# Side-chain swaps in a minibinder against the HMA domain of copper-transporting ATPase 1

The surface covered by the binder ran from a helix of the target, across a loop bearing an exposed methionine, to strands that mixed hydrophobic and charged side chains. The target was an HMA domain of rat copper-transporting ATPase 1, and the binder was a three-helix minibinder of 92 residues.

Target sequence: NKCYIQVSGMTCASCVANIERNLRREEGIYSVLVALMAGKAEVRYNPAVIQPRVIAELIRELGFGAV

Starting binder sequence: SELARLRNAAYQVEDEIMDVLFDIKDEADKLPPKERRRIERLTAAAKAENYARVDAIMAKYPPPQEAERRREYIAAQREFLPELRRILREAQ

Predicted complex (target, then binder):
Amino acid sequence: NKCYIQVSGMTCASCVANIERNLRREEGIYSVLVALMAGKAEVRYNPAVIQPRVIAELIRELGFGAV
Amino acid sequence: SELARLRNAAYQVEDEIMDVLFDIKDEADKLPPKERRRIERLTAAAKAENYARVDAIMAKYPPPQEAERRREYIAAQREFLPELRRILREAQ
């Protein structure tokens, strides 16, 4: 499955890399790509393992707004 | 306005980059492990170089210079894109 999560508070490329690195290691996440200026993350994931709500929570735990 | 046009240009180049990166992953996943790891290493190196350029741009132009920051960011992403397309060709 694929979802888009709206991300706020990203002001630098290290923010993008931080989100990608932390989410990539999570069980059930196949890929993460973040668009800095658009403020969105495209996540491909296994819906049997993880759900978009949890993915958004992980992004929020990193210090960013996520819906 | 100029800032709105620059924002839209940044969105467009970011979408193109995301599309190419997903294509690289899709093609690399079809490769034998040795070739897949080679493509993955090339992609990671290109992304790291691009992230370093973006961080330098952000440090160079504080918020009052937003238009100049966006122009340089867009130019940098446009240079990043052909590097990714080359990697995609190698994965195919």

All structures were computer models, and the effects on binding were predicted from them rather than measured. Each design was compared with the parent sequence, meaning the best one up to that point.

## Design 1: D55->N

The D55->N change was predicted to hurt binding. On binder helix 2, D55 had rested against target A13 and hydrogen-bonded to the backbone of A13 and S14. A negative charge often suits the start of a helix, so the neutral amide may have been a poorer partner in this sequence, though the variant had no reliable placement to confirm it. The starting sequence remained the parent.

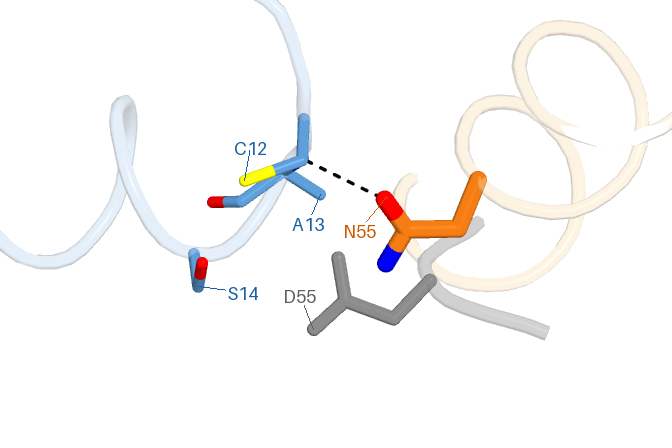
D55->N beside target C12, A13 and S14, with the old side chain gray, the new one orange and target residues blue. Dashes in these pictures mark polar contacts in a single prediction; only those that persist from model to model count as bonds in the text.

## Design 2: R70->L

The R70->L variant was predicted to leave the binder better able to bind the target. R70, on binder helix 3, had made no lasting contact, whereas leucine settled against target M37. Binder M58 also reached that methionine, and binder D55 gained a hydrogen bond to target S14. A more complete hydrophobic pocket around M37 probably explained the gain. L70 was carried forward.

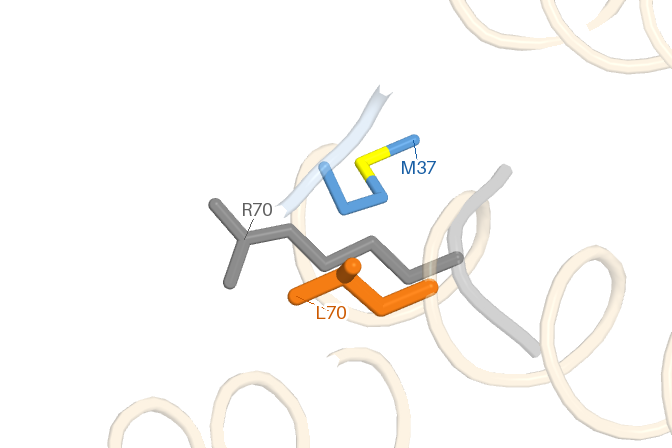
R70->L beside target M37.

## Design 3: E14->Q

It seemed that E14->Q left predicted affinity far lower. On binder helix 1, E14 had lain against target A35 and M37 and hydrogen-bonded to the backbone of L36, M37 and A38. With glutamine, no dependable complex emerged. The two side chains are nearly the same size, which suggested that the loop's backbone NH groups needed the charged carboxylate, with both oxygens able to accept hydrogen bonds. E14 stayed.

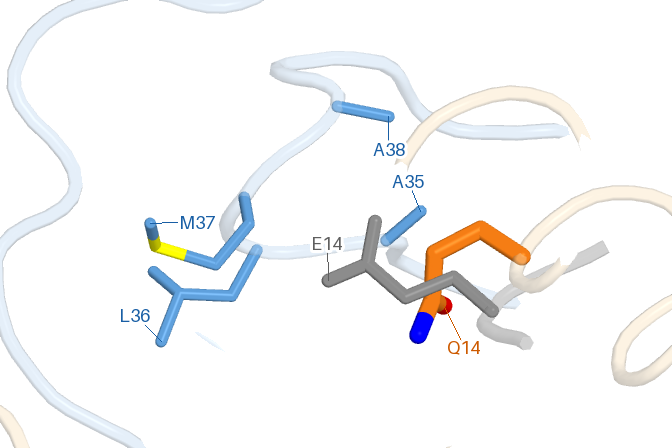
E14->Q with target A35, L36, M37 and A38.

## Design 4: D15->L/F22->M

As a result of D15->L/F22->M, computed affinity decreased sharply. On binder helix 1, D15 had formed a salt bridge with target K40, and F22 had covered target L33, E42 and R44 on the strands. The variant could not be placed with confidence. Losing the charge pair, the flat ring or both could have been responsible, and neither swap was kept.

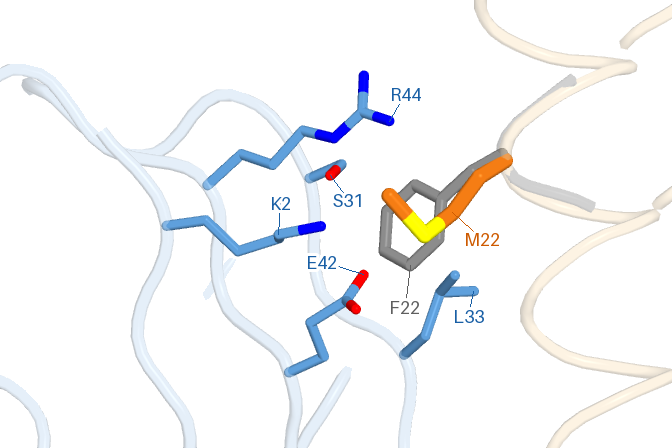
F22->M with target K2, S31, L33, E42 and R44.

## Design 5: E14->Y/M18->V/Y73->I

My reading of the models was that E14->Y/M18->V/Y73->I greatly weakened binding. Tyrosine replaced the carboxylate that had held the target loop. Valine shortened binder M18, which had stretched over target L33, A35 and E42, and isoleucine removed the helix 3 ring that had touched target M37. The binding geometry became uncertain, and no swap could be singled out. The parent sequence stood.

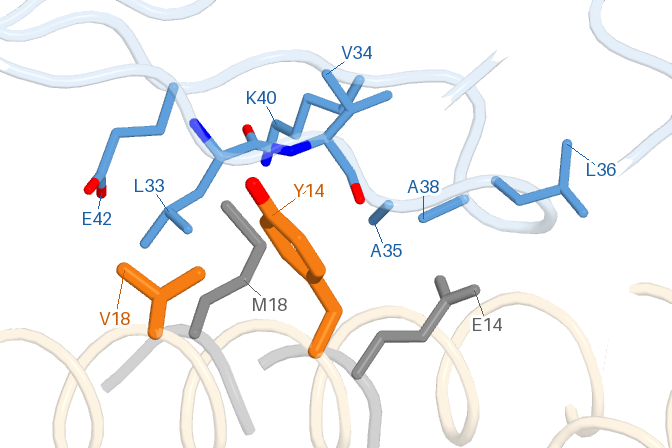
E14->Y/M18->V with target L33, V34, A35, L36, A38, K40 and E42.

## Design 6: D15->W/M18->E/K25->F

The D15->W/M18->E/K25->F change hurt predicted binding. It removed the acidic partner of target K40 and put a negative charge where binder M18 had met target L33, A35 and E42, plausibly an awkward setting for an acid. Binder K25, further along helix 1, had only grazed target Y30 and S31. No convincing complex formed, the individual effects were unresolved, and all three swaps were dropped.

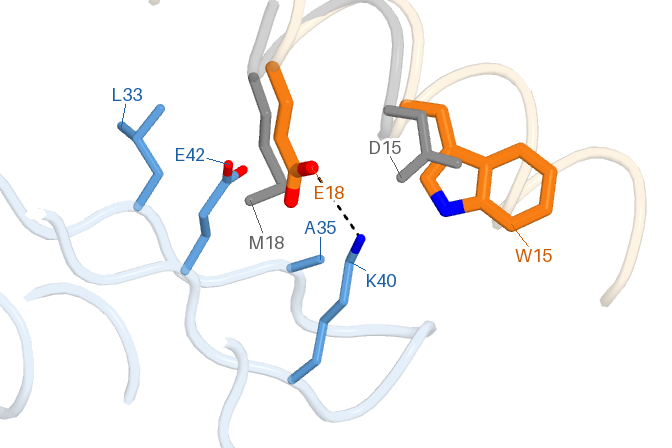
D15->W/M18->E with target L33, A35, K40 and E42.

## Design 7: K47->R

The K47->R variant was expected to leave the binder about as able to bind the target as before. On binder helix 2, arginine preserved the salt bridge that lysine had made with target E20, consistent with either base serving there. It also came near the like charge of target R24, and binder D55 lost its hydrogen bond to target S14. The parent sequence was unchanged.

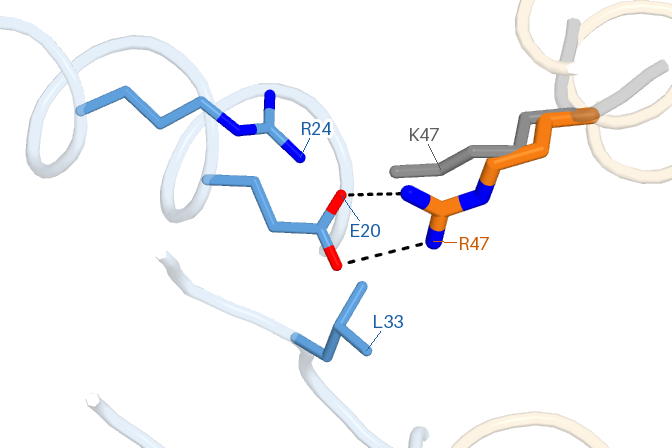
K47->R with target E20, R24 and L33.

## Design 8: E14->M/L70->V

It appeared that E14->M/L70->V left modelled affinity much lower. Methionine could not reproduce the hydrogen bonds from binder E14 to the target loop, and valine had less reach than L70 toward target M37. Either loss may have contributed, and the binder found no trustworthy position. E14 and L70 were retained.

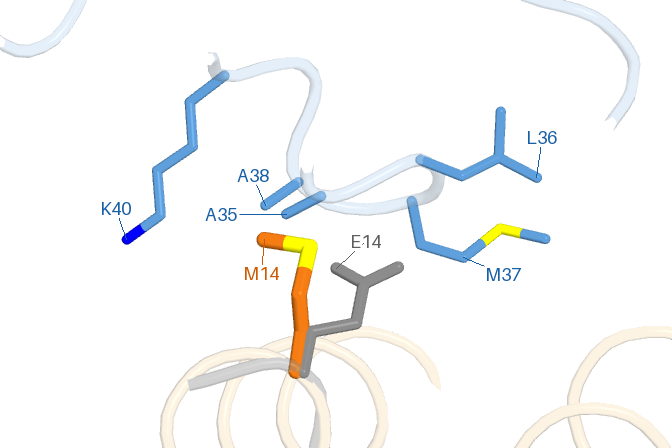
E14->M, with the variant laid onto the parent's pose, beside target A35, L36, M37, A38 and K40.

## Design 9: K47->R/D55->N

As a result of K47->R/D55->N, predicted affinity increased. Binder R47 again paired with target E20 while lying near R24. Binder N55 kept a hydrogen bond to the backbone of target A13, but lacked the aspartate's packing against A13 and its bonds to S14.

These contacts did not explain the gain. K47->R alone had been neutral on this parent, and D55->N alone had been unfavorable before L70 was present, so the effect of asparagine apparently depended on the surrounding sequence. Both swaps entered the parent sequence.

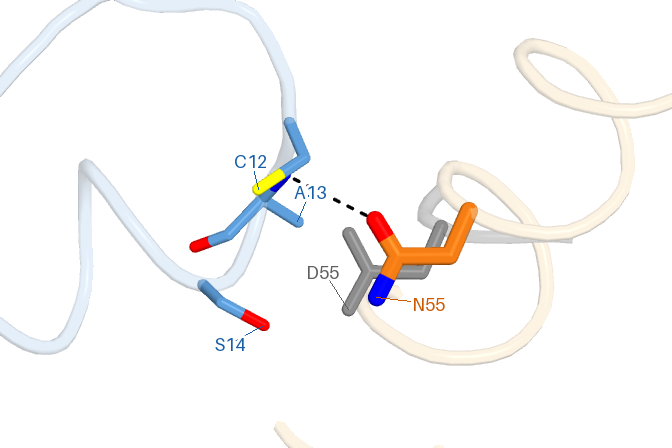
D55->N with target C12, A13 and S14.

## Design 10: M58->F/Q77->H/P82->K

My estimate from the models was that M58->F/Q77->H/P82->K weakened binding severely. M58, on binder helix 2, had touched target M37, while Q77 and P82 on binder helix 3 had no consistent contacts. The variant's placement was unreliable. A rigid ring may have crowded the pocket around M37, although effects of the other swaps on the binder's fold could not be excluded. None was kept.

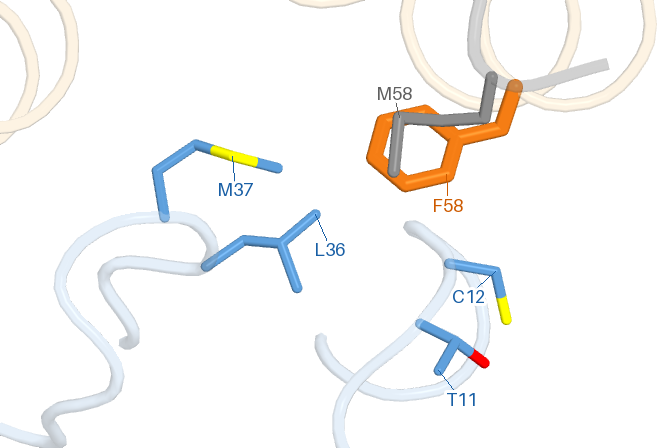
M58->F with target T11, C12, L36 and M37.

## Design 11: L21->R/Y73->Q

The L21->R/Y73->Q change was computed to hurt binding badly. L21, on binder helix 1, had leaned on target L33, and binder Y73 on target M37. Both swaps offered strongly polar groups to hydrophobic partners, a likely reason that no well-defined complex appeared, though their shares were unknown. The parent sequence stood.

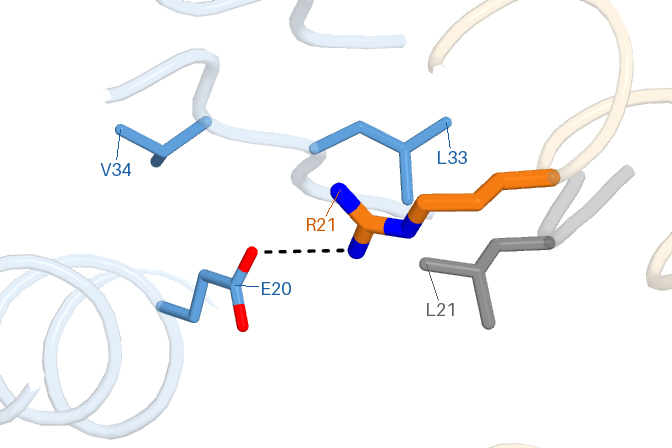
L21->R with target E20, L33 and V34.

## Design 12: Y11->W/V54->G

The Y11->W/V54->G variant was predicted to leave the binder far less able to bind the target. Y11, on binder helix 1, had covered target M37 and A38, and V54, on binder helix 2, had met target A13. Tryptophan may have been too bulky beside the loop, while glycine removed a side chain and may have loosened its helix. With no secure model of the complex, both explanations stayed open. The swaps were discarded.

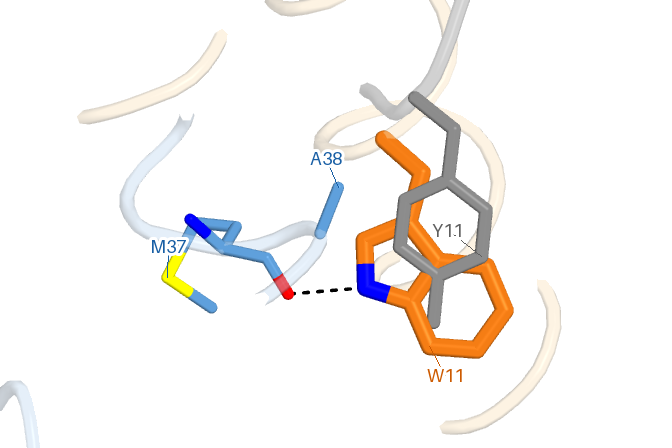
Y11->W with target M37 and A38.

## Design 13: Y51->F

It seemed that Y51->F left predicted affinity higher. In the parent, Y51 on binder helix 2 had touched target A13 and A17, and phenylalanine added V16. The tyrosine had hydrogen-bonded to target E20 in the starting design, but that bond was already absent from the parent. Removing the hydroxyl therefore probably cost little and let the ring sit more closely on this nonpolar patch of the target helix. F51 was carried forward.

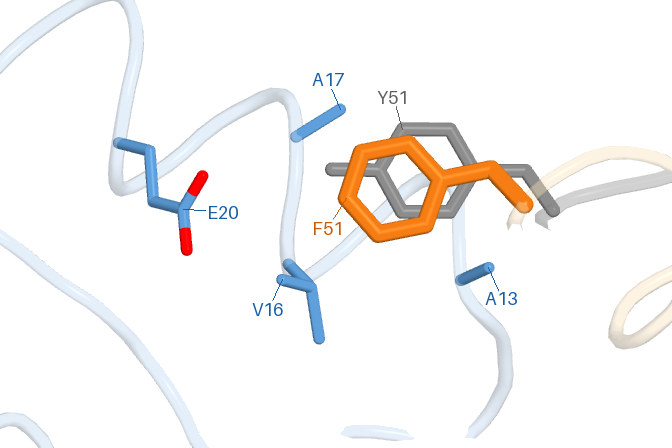
Y51->F with target A13, V16, A17 and E20.

## Design 14: E14->H

As a result of E14->H, computed affinity fell steeply. Binder E14 had still been bonded to the backbone of target L36, M37 and A38, and the histidine variant had no clear binding mode. Histidine, like glutamine, can form hydrogen bonds but lacks the negative charge, so polarity alone appeared insufficient for this loop. E14 was retained.

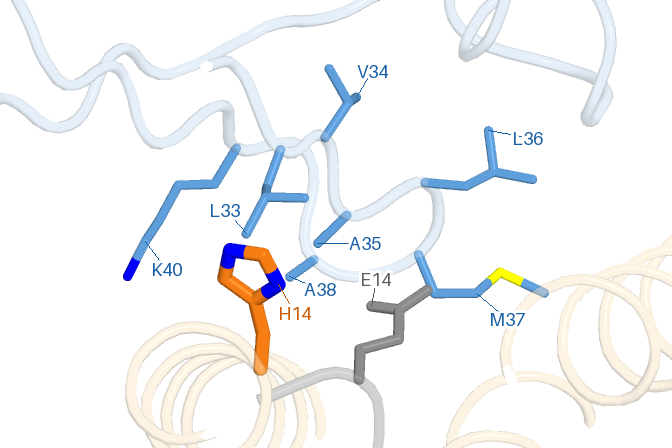
E14->H with target L33 through A38 and K40.

## Design 15: I17->V/P64->E/A76->L

My reading of the prediction was that I17->V/P64->E/A76->L strengthened binding. These binder positions lay in helix 1, a loop and helix 3, respectively, and none touched the target consistently before or after. The contacts thus offered no explanation. A change in the binder's own packing was possible, but no swap could be credited separately. All three joined the parent sequence.

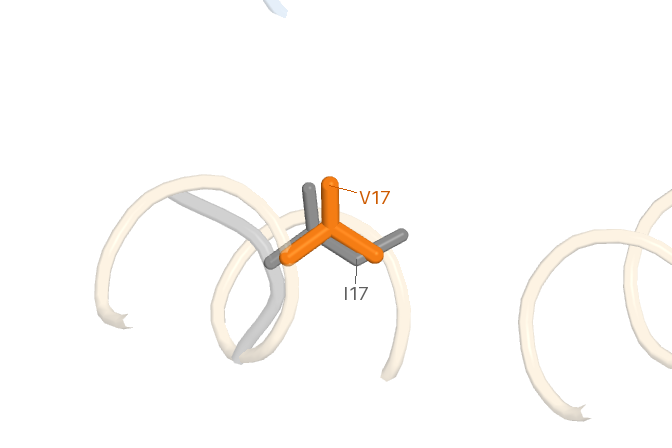
I17->V, with no target residue near enough to be drawn.

## Design 16: F22->I

The F22->I change was predicted to hurt binding. Binder F22 had spanned target L33, E42 and R44, whereas isoleucine reached only L33. Hydrophobicity alone seemed insufficient, probably because a broad ring could also cover the carbon stems of the charged side chains. That reading was compatible with the earlier design containing F22->M. F22 stayed.

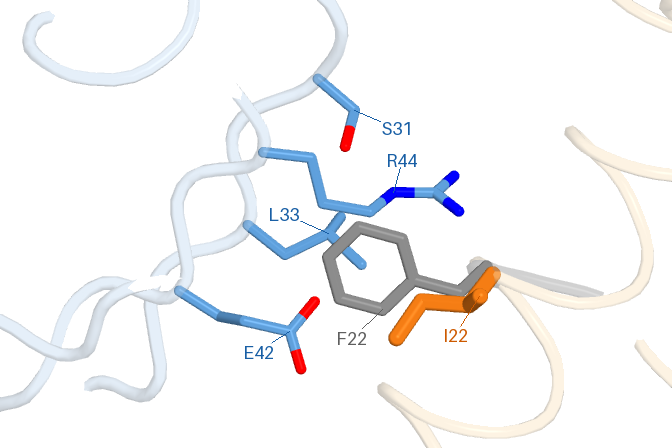
F22->I with target S31, L33, E42 and R44.

## The resulting binder

The best overall was design 15, which carried I17->V/K47->R/Y51->F/D55->N/P64->E/R70->L/A76->L. It was predicted to bind far better than the starting sequence, and its interface was modelled with confidence.

Final binder sequence: SELARLRNAAYQVEDEVMDVLFDIKDEADKLPPKERRRIERLTAAARAENFARVNAIMAKYPPEQEAERLREYIALQREFLPELRRILREAQ

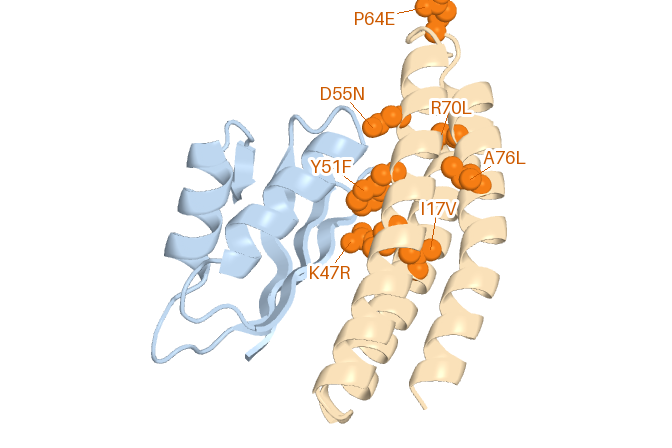
The whole final complex, with the target pale blue, the binder pale orange and side chains that differ from the start as orange spheres.

## What this target wanted from a binder

The predictions most clearly favored glutamate at binder position 14, bonded to the backbone of target L36, M37 and A38. They also favored a hydrophobic enclosure for target M37, built from binder A10, Y11, M58, L70 and Y73. Of those, only L70 was tested alone.

Over the target strands, the favored binder laid M18, L21 and an aromatic F22 on target L33, flanked by binder D15 and D26 paired with target K40 and R44. Along the target helix, it offered phenylalanine at 51 to target A13, V16 and A17, valine at 54 to target A13, and a base at 47 to target E20. Binder position 55 suited a small hydrogen-bond acceptor, with asparagine favored only in sequences that also had R47 and L70. Away from the interface, binder V17, E64 and L76 were favored as a set.

The predictions argued against replacing binder E14, even with glutamine, and against trading the F22 ring for isoleucine. More tentatively, because the swaps came in groups, they argued against charged or strongly polar residues facing target L33 and M37, bulkier rings at binder 11 and 58, glycine at 54, and loss of the acid at 15.